Q: The target is a glutaredoxin from Lachnospiraceae: MRVTLIGSHLCPDTVAAMNRLLAEGAEIEYKDILSCHRDLREYLNLRDNSPVFDEVRGTDRLGVPCFITEDGTVTLDIADVLGHR

The starting nanobody, numbered sequentially along its chain, is: EVQLVESGGGLVQPGGSLRLSCAASGRTFSSYTMGWYRQAPGKGRELVAGILSIGDLTGYADSVKGRFTISRDNAKNTLYLQMNSLRPEDTAVYYCAFSSSNTVGRRLELYDYWGQGTLVTVSS

This is the structural model for those sequences.
């Protein structure tokens, strides 16, 4: 399966998600919100506009790691990614 | 011309340690994703460990997690694999691979450059 992982190299949960996805045989495209403006802008567009981030907007939480499945589904729950296989 | 040269393979007893190196030349690879792959006799090439270009974000196959450590030294243009607590099932040819994309996975086509391999044999 292919998945886009949006996260931060400073986030232990991002590291854990990458390792879990690799163990399940996923192909992971990684985007890091602390490394370049392009990845940050993509994340901000999701955080601002996606209903998945409704509970995140207005708080100091980032909502990372964030996953985008091959069919374009956005989720914050790795179980949704593993169920899409 | 770009070249990746693995070294550090050899014969080691179970429970032993080895450190593999992958020296790169021909360009700077500091922005590349790097990985170690291995191929046991009669089997396909499998991912062992990857290190992304950003922030030393690393990932490991379950079979090596806790025993192997991937690292890199951008100043020396070199990738490393520290292998501890080696087991006979770790016997394989180990390859390094570098990709200009921030993508890690099993597909060999993800990687732009490959080394020729170094043999690791774990046997009593």

A: All structures and binding outcomes here are computed predictions, not measurements.

Q: What happens when the binder's glycine 55 goes to leucine and valine 104 to leucine?

A: The candidate is a better predicted binder and becomes the template. In CDR2, Gly55 only grazes the target's His9, whereas Leu55 packs against His9, Met18 and Tyr30. In CDR3, Leu104 keeps the contact with target Leu22 and the backbone hydrogen bond to Ile28, though it stops packing on Ile28. The added hydrophobic contact at 55 may help, but the mutations arrive together.

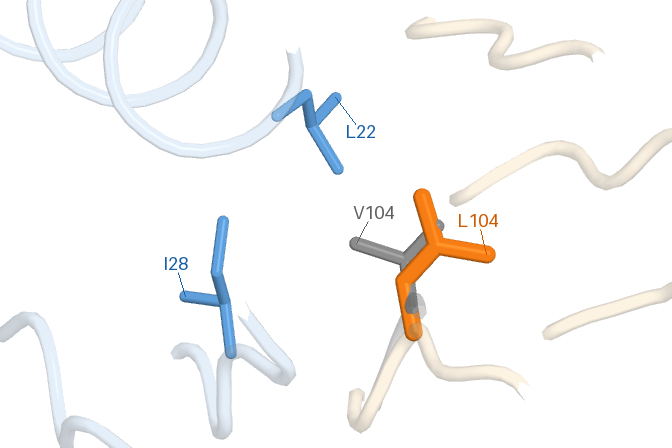
Valine 104 to leucine near Leu22 and Ile28, with the old side chain gray, the new one orange and target residues blue. Only one of the repeated predictions is pictured each time, with dashes for its possible hydrogen bonds; the description keeps to bonds found in a majority of the models.

Q: And glycine 105 to leucine with arginine 107 to histidine, both in CDR3?

A: This comes out far behind in the prediction, with no reliable binding pose. The template's Arg107 forms a salt bridge with target Glu27, despite lying near the target's positive Arg2. Histidine, shorter and mostly neutral, is an unlikely substitute. Leucine may also crowd a spot where Gly105 just brushes Glu27.

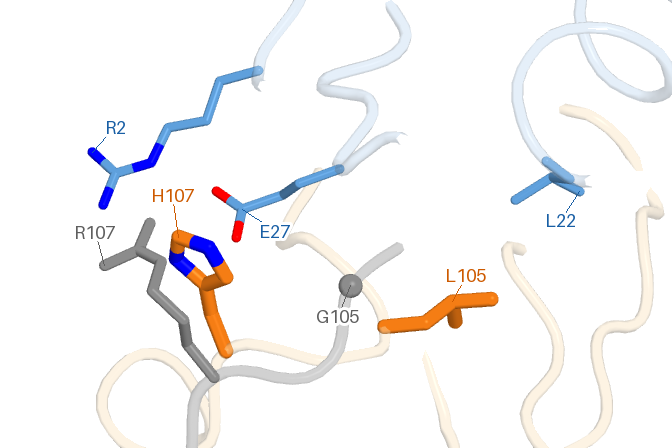
Arginine 107 to histidine and glycine 105 to leucine, overlaid on the template pose near target Arg2, Leu22 and Glu27.

Q: How about leucine 104 to alanine and leucine 110, also in CDR3, to phenylalanine?

A: The pair is predicted to impair binding. Ala104 retains the backbone bond to target Ile28 but no longer packs against Leu22, while Phe110 rests on Glu27 as leucine does. Lost hydrophobic contact at 104 is a plausible cause.

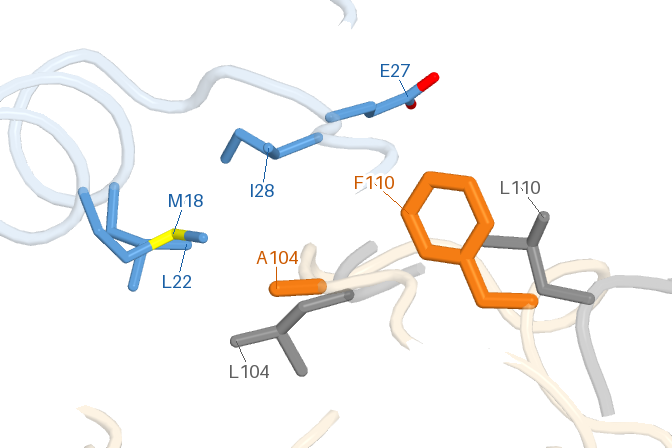
Leucine 104 to alanine and leucine 110 to phenylalanine, with target Leu22, Glu27 and Ile28.

Q: What of threonine 103 to arginine with leucine 110 to histidine?

A: It is a poorer predicted binder. Thr103, in CDR3, lies against target Glu29, and arginine adds a salt bridge there, but His110 largely gives up leucine's contact with Glu27. An exposed charge pair competes with water, so it may repay little.

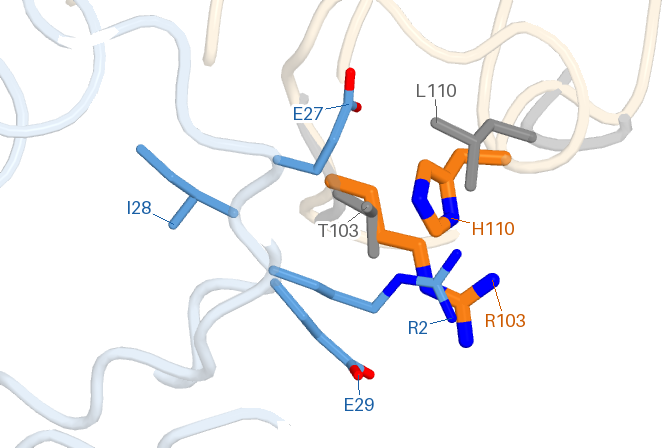
Threonine 103 to arginine and leucine 110 to histidine, with target Glu27 and Glu29.

Q: Next, leucine 52 to isoleucine and arginine 107 to lysine?

A: Predicted binding is severely impaired, and no convincing pose emerges. Leu52, in CDR2, packs on target Tyr30, and isoleucine branches closer to the backbone. Lysine keeps the charge but lacks arginine's broad hydrogen-bonding tip for Glu27. Either difference could matter.

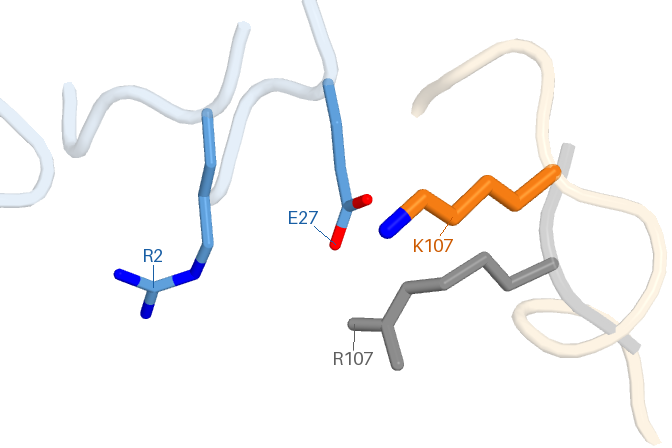
Arginine 107 to lysine, with target Arg2 and Glu27.

Q: What about leucine 57 to valine with threonine 103 to leucine?

A: The candidate falls far behind in the prediction, and its placement is uncertain. Leu57, in CDR2, covers Met18 and Leu22 on a target helix, which the shorter valine may not reach. Leucine at 103 also puts a larger, nonpolar group beside target Glu29.

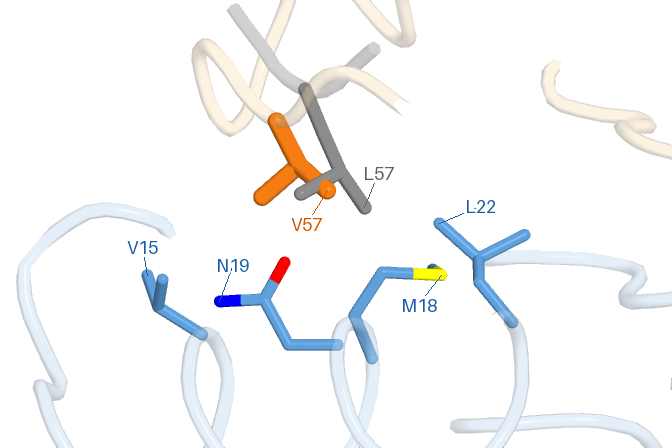
Leucine 57 to valine, with target Met18 and Leu22.

Q: And asparagine 102 to leucine with leucine 104 to isoleucine?

A: These are predicted to impair binding. Ile104 keeps leucine's contacts and adds packing on target Ile28. Leu102, in CDR3, still touches Tyr30, but the backbone hydrogen bond Asn102 makes with it disappears. That suggests the loop's pairing with the target strand matters more than extra packing.

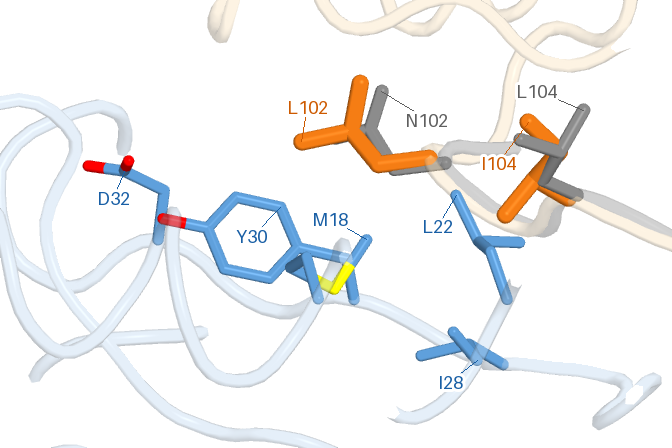
Leucine 104 to isoleucine and asparagine 102 to leucine, with target Leu22, Ile28 and Tyr30.

Q: Suppose leucine 55 goes to isoleucine and leucine 110 to isoleucine?

A: The result is a poorer predicted binder. Ile55 holds on to target His9 and Tyr30 but loses Met18, while Ile110 still lies on Glu27. The altered fit at 55 is the more visible suspect.

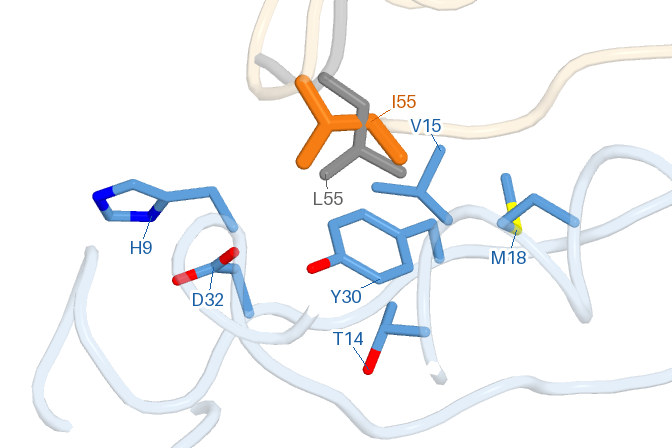
Leucine 55 to isoleucine, with target His9, Met18 and Tyr30.

Q: How do leucine 55 to aspartate, threonine 103 to valine and leucine 104 to phenylalanine fare?

A: They come out behind in the prediction, and the pose shifts. Asp55 hydrogen-bonds to target Ser35, but leaves Met18 and Tyr30 and brings its negative charge near Asp32. Val103 adds contact with target Arg2, and Phe104 with Met18. Repulsion at 55 may outweigh those gains.

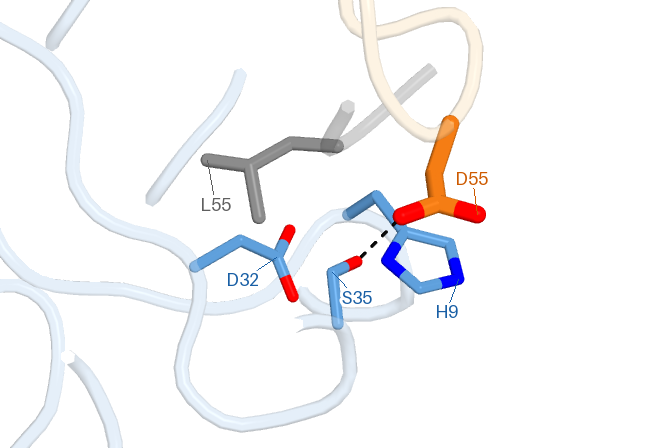
Leucine 55 to aspartate near target His9, Asp32 and Ser35, with the old binder overlaid on the new pose.

Q: What about leucine 52 to serine, asparagine 102 to glycine and threonine 103 to serine?

A: This is a much poorer predicted binder, without a dependable pose. Each mutation shrinks a side chain that rests on the target's Glu29 or Tyr30. Glycine may also loosen the backbone that pairs with that strand.

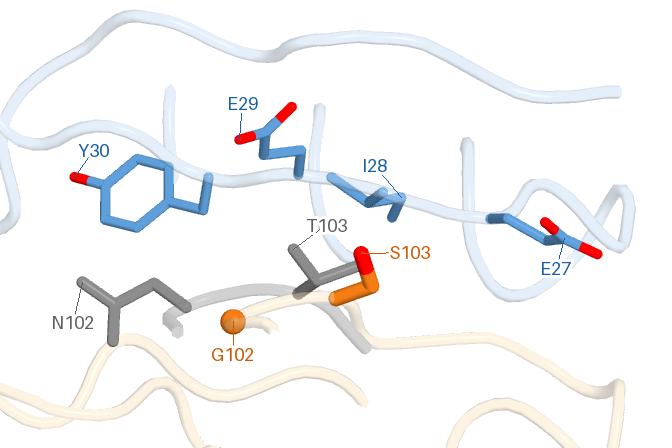
Asparagine 102 to glycine and threonine 103 to serine, with target Glu29 and Tyr30.

Q: And leucine 52 to phenylalanine with isoleucine 54 to valine, both in CDR2?

A: The prediction puts this behind the template. Phe52 reaches target Met18 as well as Tyr30, while Val54 keeps Asp32 but loses Tyr30. The binder's Leu55 also comes away from Met18 and Tyr30, so the ring may be displacing a neighbor.

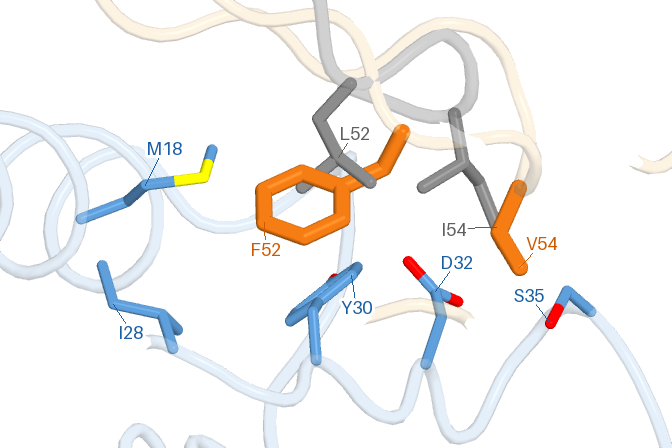
Isoleucine 54 to valine and leucine 52 to phenylalanine, with target Met18, Tyr30 and Asp32.

Q: What does leucine 55 to aspartate do alongside arginine 107 to tyrosine?

A: It is predicted to impair binding heavily, leaving no trustworthy pose. Aspartate again risks repelling target Asp32, and tyrosine cannot form a salt bridge with Glu27. The earlier Asp55 candidate still docks, which hints that losing Arg107 adds to the damage.

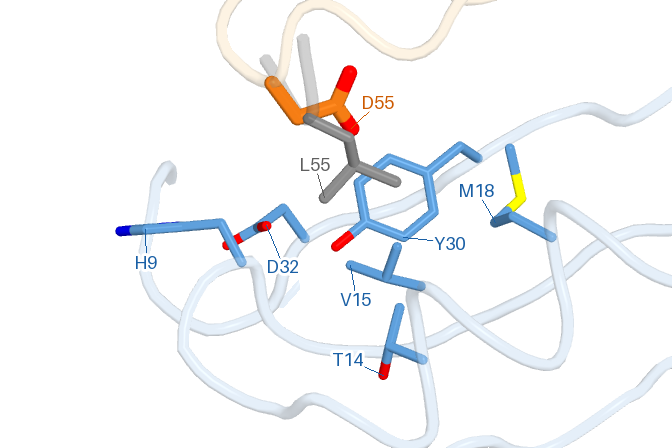
Leucine 55 to aspartate, overlaid on the template pose near target His9, Met18, Tyr30 and Asp32.

Q: How about leucine 55 to tyrosine and threonine 103 to glutamine?

A: The candidate lands far behind in the prediction and finds no clear pose. Tyrosine may be too bulky for leucine's place among target His9, Met18 and Tyr30. Glutamine replaces a compact, branched residue beside Glu29 with a long, flexible one.

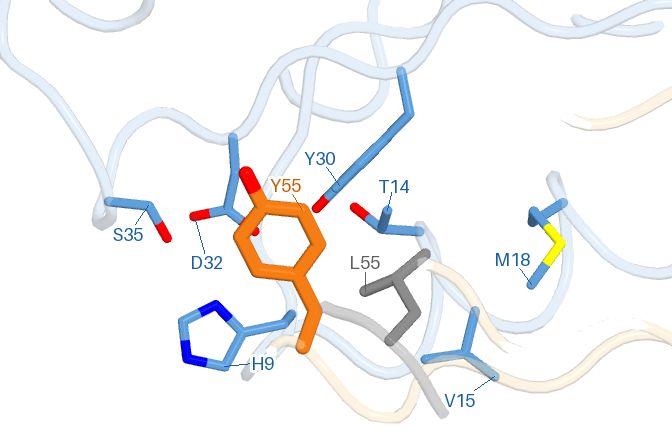
Leucine 55 to tyrosine, with target His9, Met18 and Tyr30.

Q: And leucine 57 to valine, leucine 104 to valine and arginine 107 to proline?

A: That makes a far poorer predicted binder, with an unresolved pose. Val104 packs on target Leu22 in the starting design, so suspicion falls elsewhere. Val57 offers less reach toward the target helix, and proline removes the charge facing Glu27 while constraining the loop.

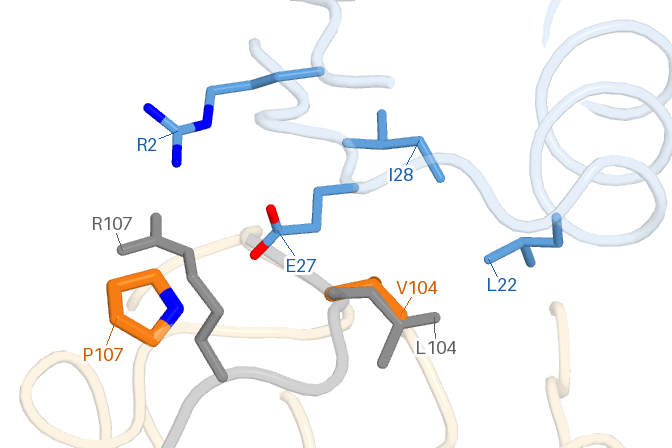
Leucine 104 to valine and arginine 107 to proline, with target Leu22, Glu27 and Ile28.

Q: What follows from leucine 104 to isoleucine with leucine 110 to aspartate?

A: Predicted binding is about unchanged, and the template stays. Ile104 preserves the contacts with target Leu22 and Ile28. Asp110 gains a salt bridge to target Arg2 but sits near the like-charged Glu27, which loses its bridge to the binder's Arg107. These effects may cancel, so that bridge does not appear indispensable.

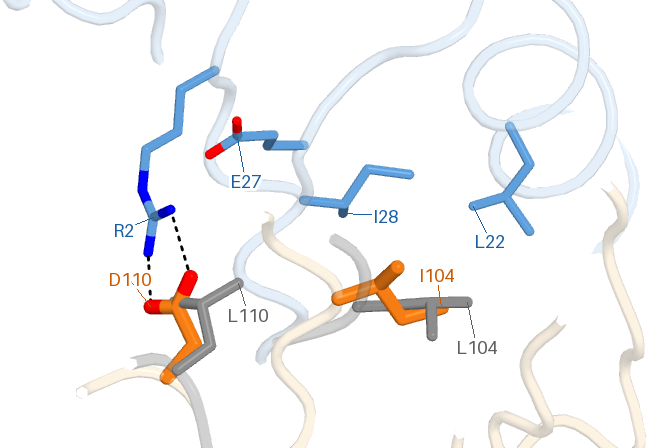
Leucine 104 to isoleucine and leucine 110 to aspartate, with target Arg2, Leu22 and Glu27.

Q: And threonine 103 to isoleucine with leucine 104 to isoleucine?

A: This pair comes out far behind in the prediction, with no credible pose. Ile104 appears tolerated in the previous candidate, which points toward position 103. Isoleucine there adds bulk and removes a hydroxyl beside target Glu29, though the contacts cannot explain so large a drop.

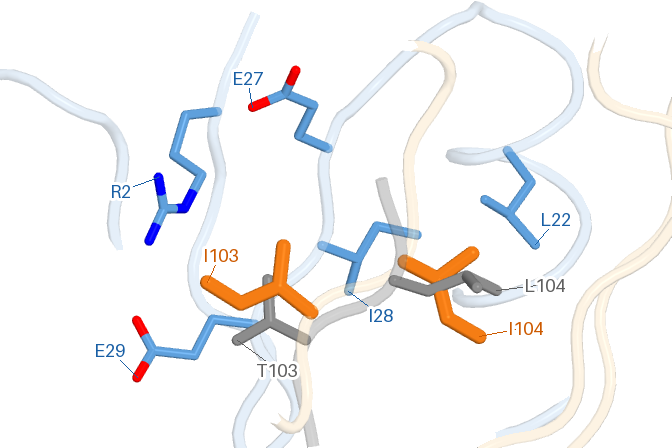
Leucine 104 to isoleucine and threonine 103 to isoleucine, with target Leu22, Ile28 and Glu29.

Q: What about leucine 104 to phenylalanine and leucine 110 to isoleucine?

A: Together they are predicted to improve binding, and this becomes the template. Phe104 keeps the packing on target Leu22 and the backbone bond to Ile28, while Ile110 stays on Glu27. These unchanged partners do not explain the gain. Each mutation also appears in an earlier, poorer candidate, so context seems to matter.

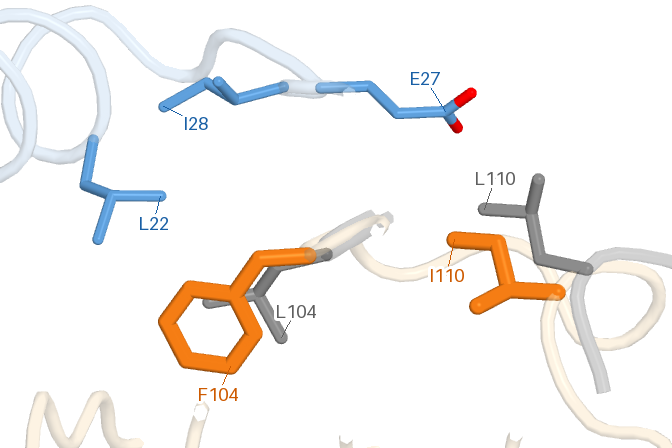
Leucine 104 to phenylalanine and leucine 110 to isoleucine, with target Leu22, Glu27 and Ile28.

Q: How do isoleucine 54 to asparagine and arginine 107 to isoleucine compare?

A: They give a much poorer predicted binder that cannot be placed reliably. Asparagine puts a polar group where Ile54 packs against target Tyr30 and Asp32. Ile107 has neither arginine's reach nor its charge for Glu27.

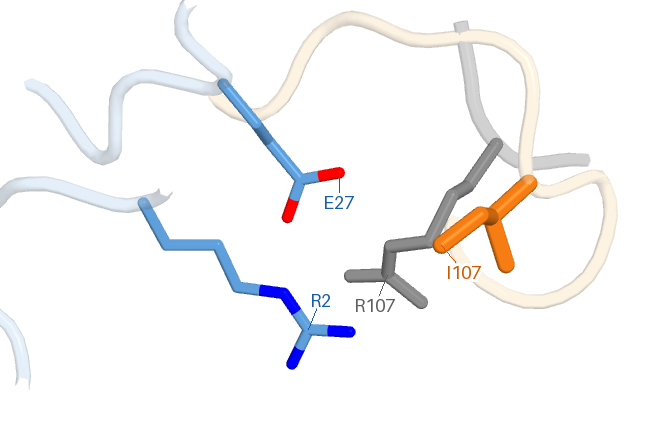
Arginine 107 to isoleucine, overlaid on the template pose near target Arg2 and Glu27.

Q: And leucine 55 to glycine, aspartate 56 to glycine and phenylalanine 104 to valine?

A: The candidate comes out ahead in the prediction and becomes the template. The pose shifts: Gly55 gives up leucine's packing, and Ile54 leaves target Tyr30 and Asp32. Instead, the binder's Leu57 trades Leu22 for His9 and Val15, and Leu52 gains Met18. Val104 keeps phenylalanine's contacts. Position 56 has no consistent target contact before or after, so the glycines may work by letting CDR2 settle differently.

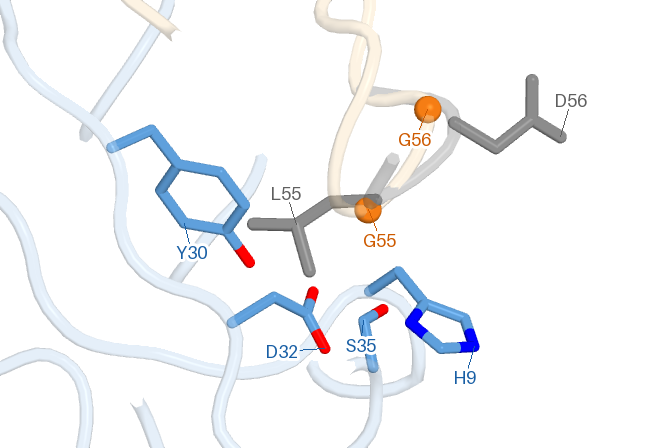
Leucine 55 to glycine and aspartate 56 to glycine near target His9, Tyr30, Asp32 and Ser35, with the old binder overlaid on the new pose.

Q: Which design is best overall?

A: That last candidate, a far better predicted binder than the start, with a confidently modelled interface: EVQLVESGGGLVQPGGSLRLSCAASGRTFSSYTMGWYRQAPGKGRELVAGILSIGGLTGYADSVKGRFTISRDNAKNTLYLQMNSLRPEDTAVYYCAFSSSNTVGRRLEIYDYWGQGTLVTVSS

Positions 55 and 104 are back to their original residues, leaving only aspartate 56 to glycine and leucine 110 to isoleucine. Neither is tested alone.

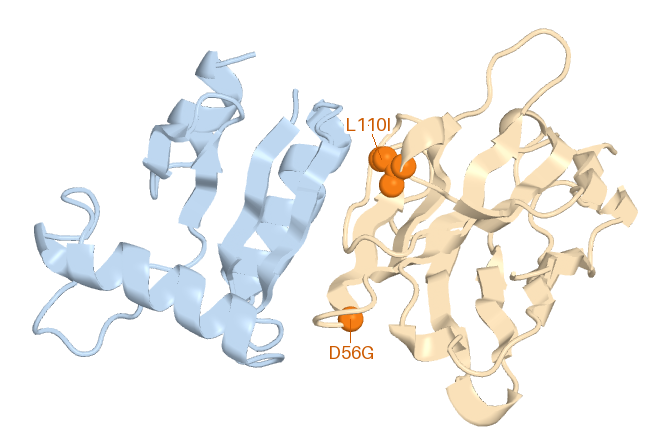
The final complex, target pale blue and binder pale orange, with side chains that differ from the start as orange spheres.

Q: What does this target want from a binder?

A: The predictions favor hydrophobic packing supported by backbone hydrogen bonds. In CDR2, Leu52 and Leu57 cover the target's Met18 and Tyr30, with Leu57 extending to His9, Thr14 and Val15. Flexible glycines suit 55 and 56, and the backbones of binder Thr58 and Tyr60 bond to target Asn19.

In CDR3, the backbones of Asn102 and Val104 pair with target Tyr30 and Ile28. Position 104 favors a hydrophobic side chain large enough to reach Leu22, while Arg107 and Ile110 engage Glu27.

The predictions discourage alanine at 104, aspartate or tyrosine at 55, and replacing Leu52, Leu57, Asn102, Thr103 or Arg107. Every candidate replacing Arg107 falls far behind. These warnings all come from combined mutations, so individual blame remains an inference.